Substitutions in a minibinder against a Mesorhizobium phasin

The target was a phasin family protein from Mesorhizobium. Its site was a helical surface of aromatic and aliphatic side chains, interspersed with polar and acidic ones.

Target sequence: MIRNPEEFRAPELAPFVQTSQKFLSAVATMQAHSIRALLRYQIESVSFLKRRFEDELRLVEKLTGGDEFADAFDVFVNFIQNATCDYANEAANFASVGARLAADTAGQVRKEAETTVDDMATATLAT

Starting design, a 69-residue minibinder: MSIEEKIKILEELQKIIKELIEETEKRIEEGEDSFAVFKNEVILYPLTAYYKMAELFIEILKEKLKEEQ

This is the structural model for those sequences.
Amino acid sequence: MIRNPEEFRAPELAPFVQTSQKFLSAVATMQAHSIRALLRYQIESVSFLKRRFEDELRLVEKLTGGDEFADAFDVFVNFIQNATCDYANEAANFASVGARLAADTAGQVRKEAETTVDDMATATLAT
Amino acid sequence: MSIEEKIKILEELQKIIKELIEETEKRIEEGEDSFAVFKNEVILYPLTAYYKMAELFIEILKEKLKEEQ
């Protein structure tokens, strides 16, 4: 058995190093949550734009299709009413997403803080 | 539905579209996030087209109304 003669002799620092590592991990986890929320917002925004373009294409097809579909006035009015509802819902969804993000982030910070405190208590006992 | 009623409906829709245009322009001017500004710029073009389409419908209907009088 070969023993390293240079033993690490700073046992008073071990709980500090572990706590610092756990703190950095919690910060990295919170950053990941923030990135995920941003990406979800961007995906939802792109999905909204895609839906608007698809509806606009359908409008053009109805106005130029030449079938016996309803009066051009009725087609246009229905399209605008649906579009304005979509825009209003998107504005409301944006505000709601912000509120949910703030609530979820606060809850996640509390959860990570509780885990860090528990890990600190465990590390102290193990020392 | 009378021509006059159709015109009034289109004018109400134009008012709503104009409010959406103004809100979108405000979000572009106040936006610090480049993605949000891009999204609102993409949204602005169709809204202005809708406003102009409604305007053209109204002009056509007004000409038809004059012919019927």

All structures and binding effects described here were computed and, however plausible, were not measured. Each step applied substitutions to the current lead, initially the starting design.

Step 1 was I9G/L13V/R27Q/F35D. Binder I9 had touched target F73 and V77, L13 target V77 and I80, and F35 target Y41, Q42 and S45, while R27 grazed target A91. The variant scored far below the current lead and could not be placed reliably. Removing hydrophobic surface from both binder helices was a likely cause.

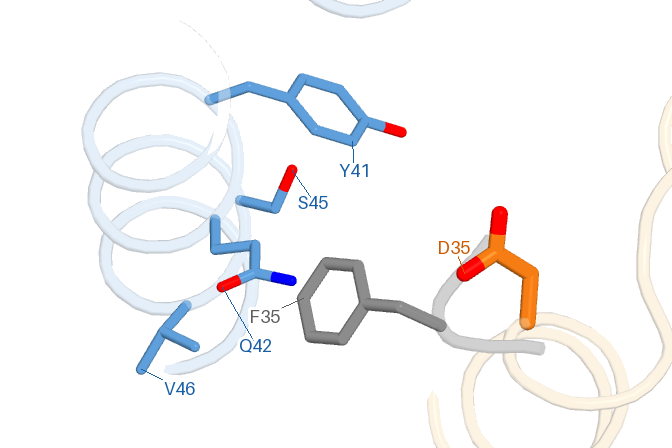
F35D laid onto the earlier pose near target Y41, Q42, S45 and V46, with the old side chain gray, the new orange and target residues blue. Here and below, any dashes link polar atoms that lie close in one sampled model; the description keeps to bonds found in a majority of the models.

Step 2, K6M/I17V/A54N/F57W, changed residues lying against target F73 (K6), I80 (I17), F76 (A54 and F57) and A72 (F57). Predicted binding was much weaker. No dependable pose emerged, though a polar asparagine and a bulky tryptophan may have fitted poorly around target F76.

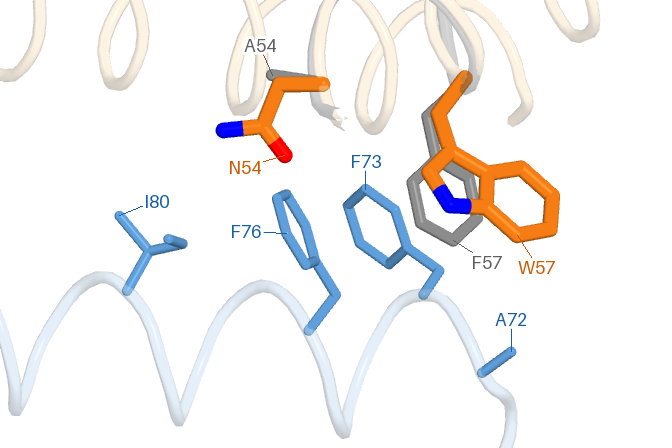
F57W and A54N laid onto the earlier pose, with target A72, F73, F76 and I80.

Step 3 was K39Q/Y50M. Binder K39 had formed a hydrogen bond with target S45 and a salt bridge with target E90; Y50 had hydrogen-bonded to target E56 and touched target F79 and I80. By the model, the variant was less likely to bind. Its placement was uncertain, perhaps because the lysine charge and tyrosine hydroxyl were removed together.

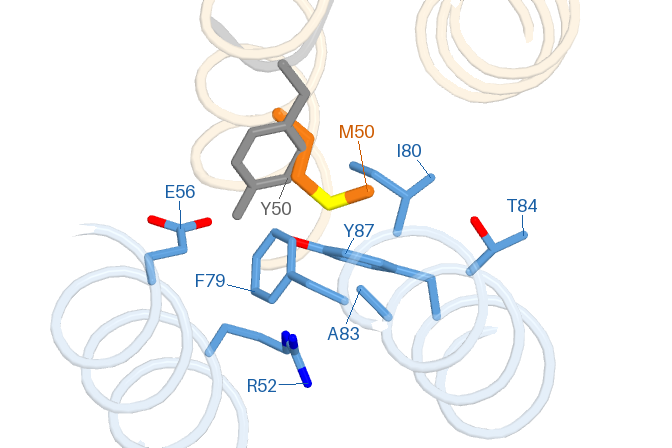
Y50M among target E56, F79, I80 and Y87.

In step 4, L10M/F35R/V42R/F57Y replaced residues contacting target F73 and F76 (L10), Y41, Q42 and S45 (F35), L49 (V42), and A72 and F76 (F57). The set was predicted to destabilize the complex greatly. The model found no reliable arrangement, possibly because arginines were costly to bury where hydrophobic side chains had been.

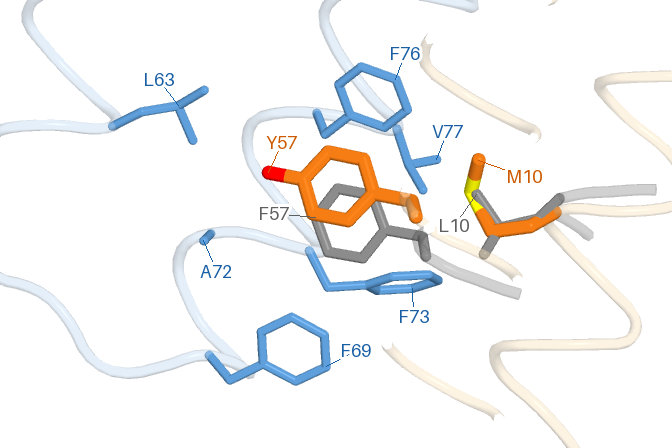
F57Y and L10M near target A72, F73 and F76.

Step 5, R27L/Y50W, altered binder R27, at the fringe of target A91, and Y50, beside target E56, F79 and I80. Predicted binding was about the same, and the starting design remained the current lead. L27 made no lasting contact. W50 kept the tyrosine's neighbors without its hydrogen bond, suggesting that this bond was dispensable.

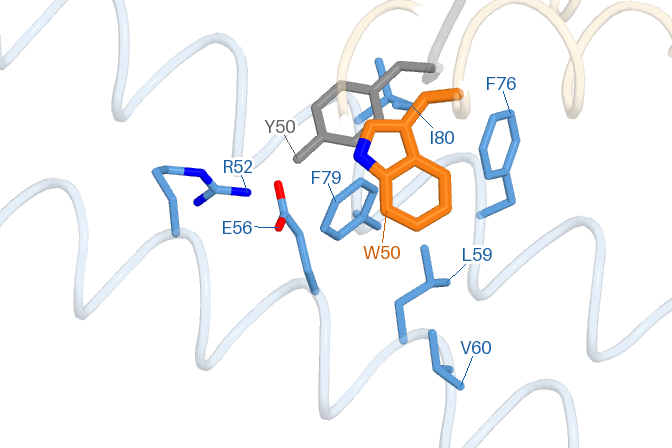
Y50W beside target E56, F79 and I80.

Step 6 was L13Y/I21A, in the binder's first helix. L13 had rested on target V77 and I80, whereas I21 had no consistent partner. The variant scored above the current lead and replaced it. Y13 lay against target I80 and Q81, A21 stayed clear, and the backbone of binder I43 gained a hydrogen bond to target Y87. A ring with a polar tip plausibly suited this partly polar patch, although L13Y was not tested alone.

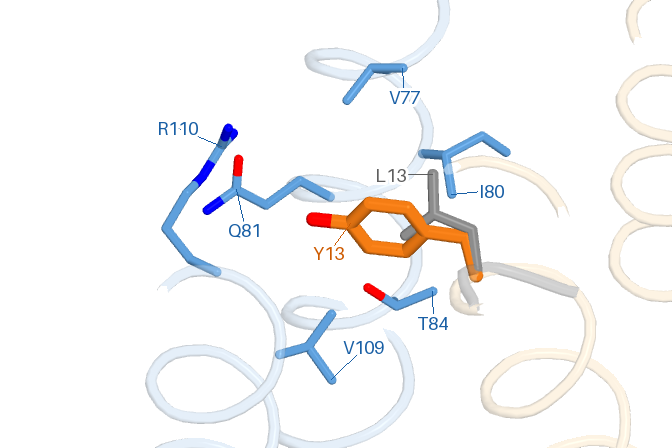
L13Y, with the old binder laid onto the new pose, near target V77, I80, Q81 and T84.

Step 7, P46D/M53L, fell in the second helix, where P46 had brushed target E56 and Y87 and M53 had touched target F76. The pair was predicted to stabilize the complex and was carried forward. L53 kept the contact, and D46 hydrogen-bonded to target Y87 as the bond from binder I43 disappeared. Removing a helix proline may have helped offset the like charge now near target E56, but the leucine could also have contributed.

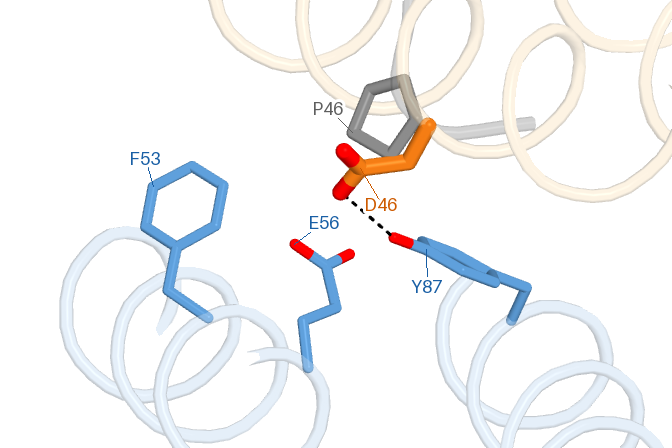
P46D with target F53, E56 and Y87.

Step 8 was I43V/F57E. In the current lead, I43 touched target Y87, and F57 sat among target F69, A72 and F76. Predicted binding weakened. V43 kept its partner, but E57 lost target F69, and binder K39 lost its hydrogen bond to target S45. A carboxylate probably suited the aromatic patch poorly.

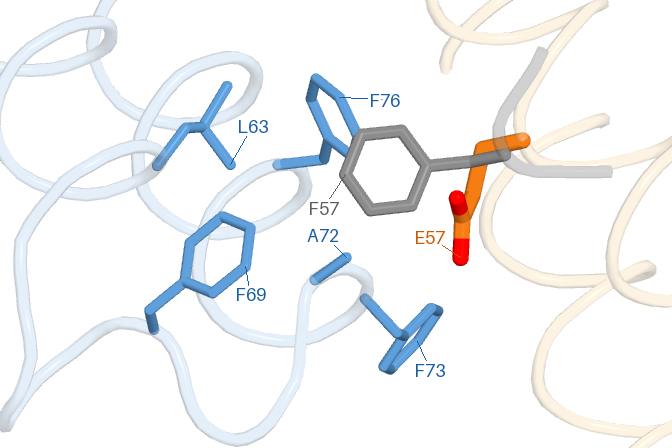
F57E near target F69, A72, F73 and F76.

Step 9, K6G/F57L, changed the same phenylalanine along with K6, which leaned on target F73. The variant scored below the current lead. G6 hardly reached target F73 and L57 lost target A72, so smaller side chains seemed to cover the patch less well. Glycine may also have loosened the helix.

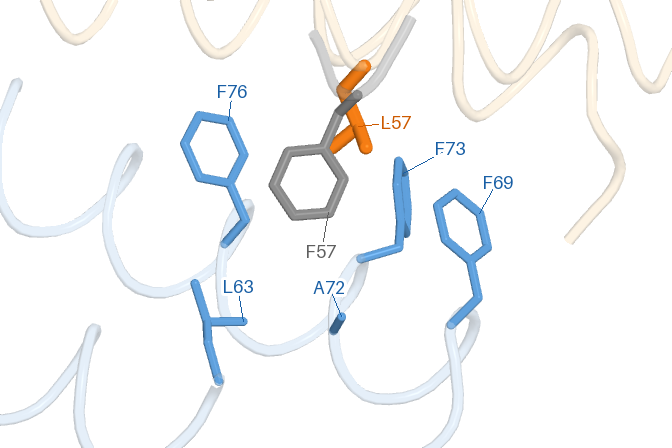
F57L near target F69, A72, F73 and F76.

In step 10, D46E/I60L replaced the aspartate bonded to target Y87 and an isoleucine touching target F69. Modelled binding was essentially unchanged, and neither substitution was kept. E46 traded the hydrogen bond for contact with target F53 but stayed near the like charge of target E56. L60 had no regular partner.

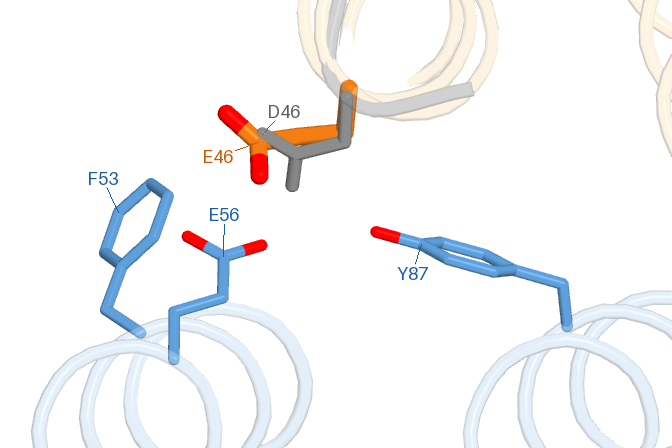
D46E with target F53, E56 and Y87.

Step 11 was E19K/A21I/D46H/Y50M. Binder E19 and A21 made no persistent contact, D46 bonded to target Y87 near target E56, and Y50 touched target E56, F79, I80 and Y87. By the model, this variant was more likely to bind, and it became the current lead. H46 rested against target F53 and hydrogen-bonded to target E56, M50 fitted against target F79, I80 and A83, and K19 and I21 stayed off the interface. Replacing repulsion with a hydrogen bond was a likely benefit. The acceptance of Y50M here hinted that step 3 had suffered from K39Q, or from its different background.

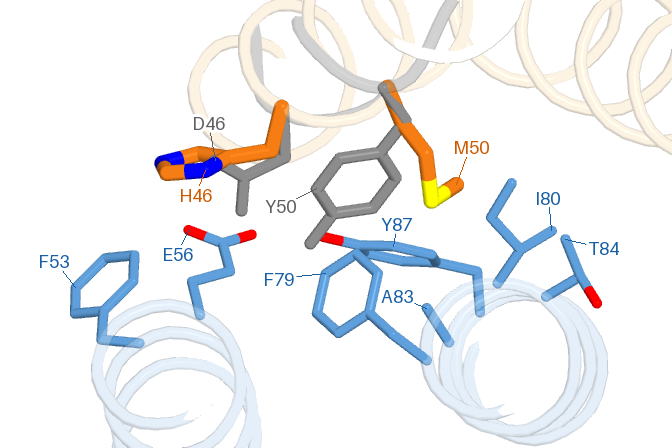
Y50M and D46H among target F53, E56, F79, I80, A83 and Y87.

Step 12, N40D/H46D, changed N40, which had no steady partner, and the histidine beside target F53 and E56. The pair was predicted to destabilize the complex. D46 regained the bond to target Y87 but again put negative charge by target E56. Since D40 made no lasting contact, this supported a preference for histidine at 46, without proving it.

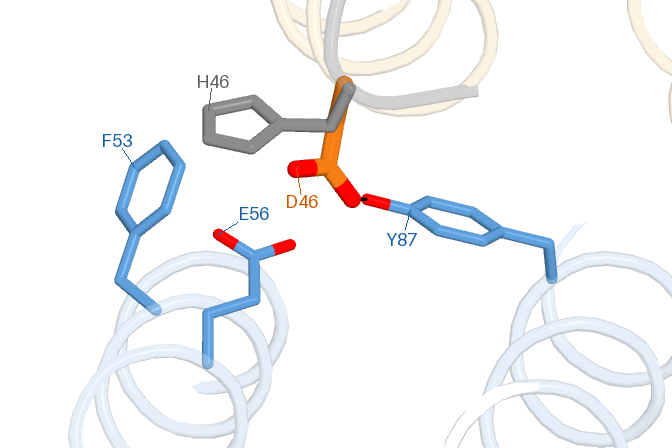
H46D with target F53, E56 and Y87.

Step 13 was L10A/F35H/A36L/L53F. Binder L10 had touched target F73 and F76, F35 target Y41, Q42, S45 and V46, and L53 target F76, while A36 skimmed target Y41. The variant scored far below the current lead, with no trustworthy pose. Lost hydrophobic packing at 10 and 35 was one possible cause, and crowding at 36 and 53 another.

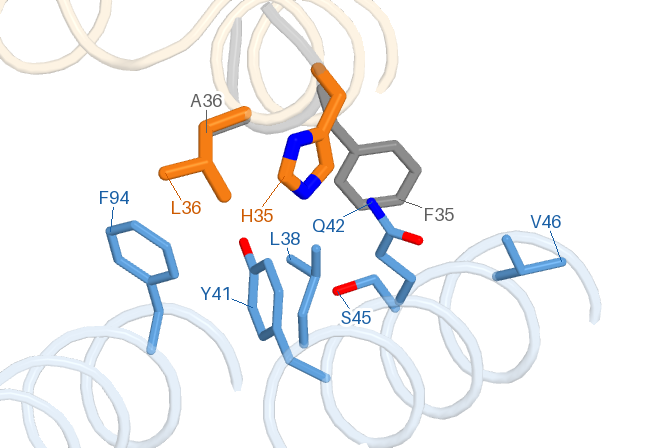
F35H and A36L laid onto the earlier pose, with target Y41, Q42, S45 and V46.

Step 14, M1I/E32F, involved binder loop residues: M1 touched target F73, and E32 had no consistent contact. The variant scored about level with the current lead and was not kept. Neither new residue engaged the target steadily, suggesting that the methionine's contact mattered little.

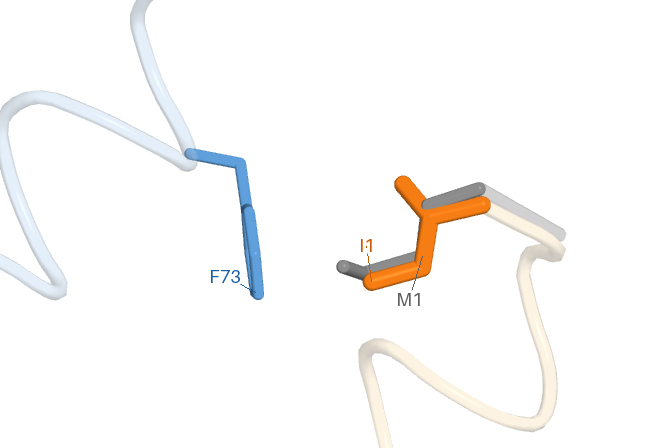
M1I with target F73.

In step 15, Y13M/L20K replaced the tyrosine on target I80 and Q81 and the leucine on target T84 and A88. Predicted binding was weaker. M13 kept the tyrosine's partners and added target V77, but K20 only grazed target A88, and binder I16 also left target T84. Poorer packing around that threonine was a plausible reason.

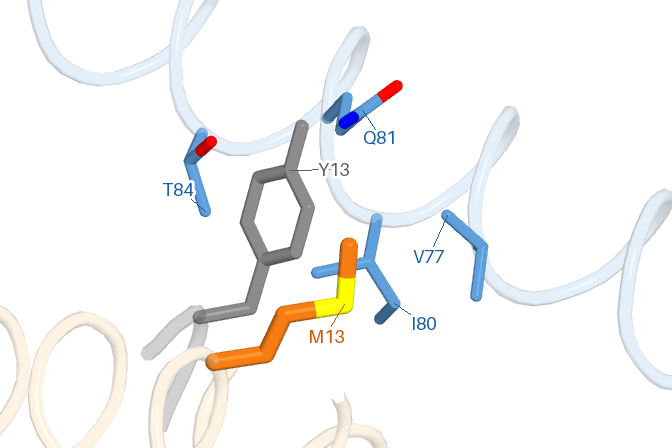
Y13M near target V77, I80, Q81 and T84.

Step 16 was A36H/L53Q, at residues lightly touching target Y41 and lying on target F76, respectively. The modelled likelihood of binding hardly moved, and the current lead stayed. H36 hydrogen-bonded to target Y41 and met target F94, while Q53 remained on target F76. The contacts did not explain the lack of gain.

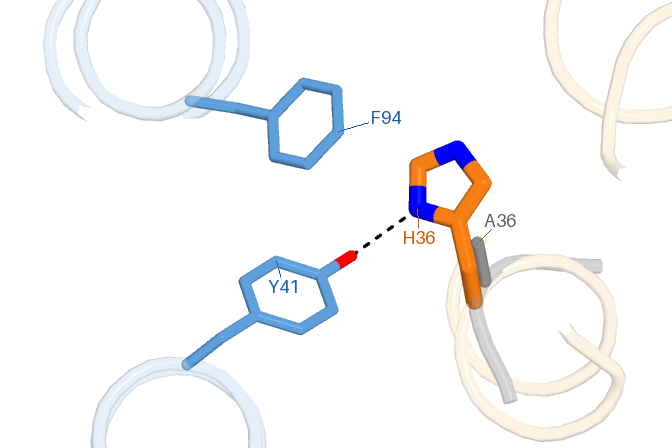
A36H with target Y41 and F94.

Step 17, F35L/M50E, changed the ring on target Y41, Q42, S45 and V46 and the methionine on target F79, I80 and A83. The variant was far less likely to bind, by the model. L35 lost target V46, E50 lost target A83 while bonding to target Y87, and binder I16 and L20 both left target T84. Burying a charge probably cost more than the hydrogen bond returned, and the smaller residue at 35 may have added to the loss.

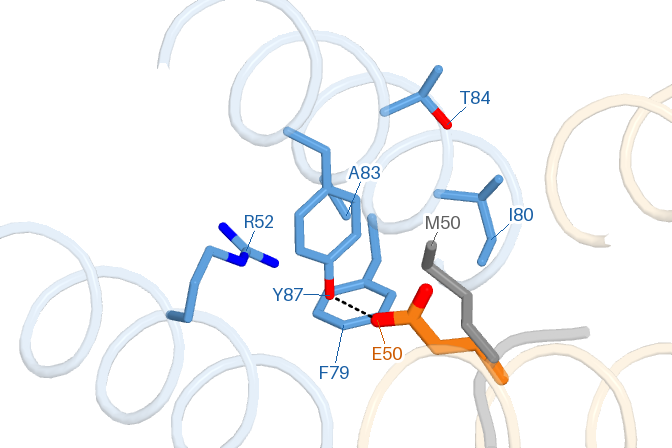
M50E among target F79, I80, A83 and Y87.

Step 18 was K39R/I43V. Binder K39 had bonded to target S45 and E90, and I43 had touched target F48 and Y87. The variant scored below the current lead. R39 kept the lysine's bonds and added one to target Y41, but binder F35 lost that tyrosine and V43 lost target F48. The extra bond apparently did not make up for the lost packing.

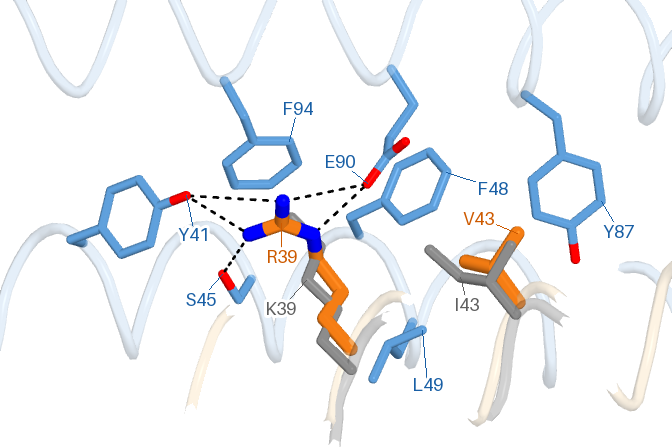
K39R and I43V with target Y41, S45, F48, Y87 and E90.

The best design overall came from step 11, with far stronger predicted binding than the start. Its net substitutions were L13Y/E19K/P46H/Y50M/M53L.

Final sequence: MSIEEKIKILEEYQKIIKKLIEETEKRIEEGEDSFAVFKNEVILYHLTAMYKLAELFIEILKEKLKEEQ

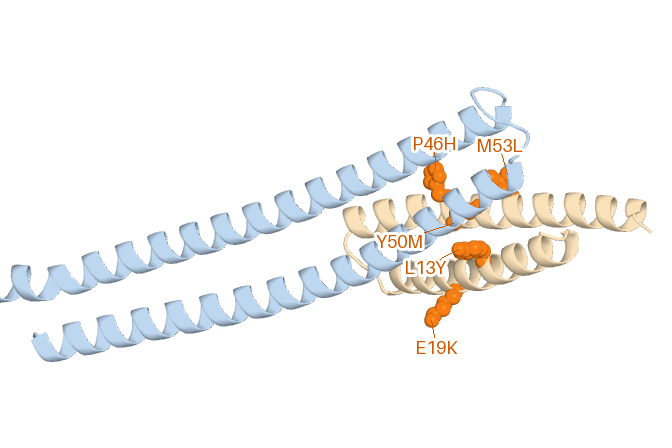
The final complex, with the target pale blue, the binder pale orange and side chains that differ from the start as orange spheres.

The predictions favored a long hydrophobic face across both binder helices, although substitutions always came in groups and individual preferences remained inferences. Binder K6, I9, L10, L53, A54 and F57 covered the patch around target F73 and F76, with phenylalanine preferred at 57. Tyrosine suited position 13 beside target I80 and Q81, aliphatic I16 and L20 covered target T84, and F35 covered the surface around target Y41. In the middle, binder V42, I43 and L47 met target F48, L49, F53 and Y87, and a large uncharged residue at 50 met target F79 and I80.

The favored polar contacts were lysine at 39, toward target S45 and E90, and histidine rather than an acid at 46, toward target E56. The predictions argued against shrinking the main packing residues or placing charges at binder positions 20, 35, 42, 50 and 57, and they did not reward extra hydrogen bonds that came at the expense of hydrophobic contact.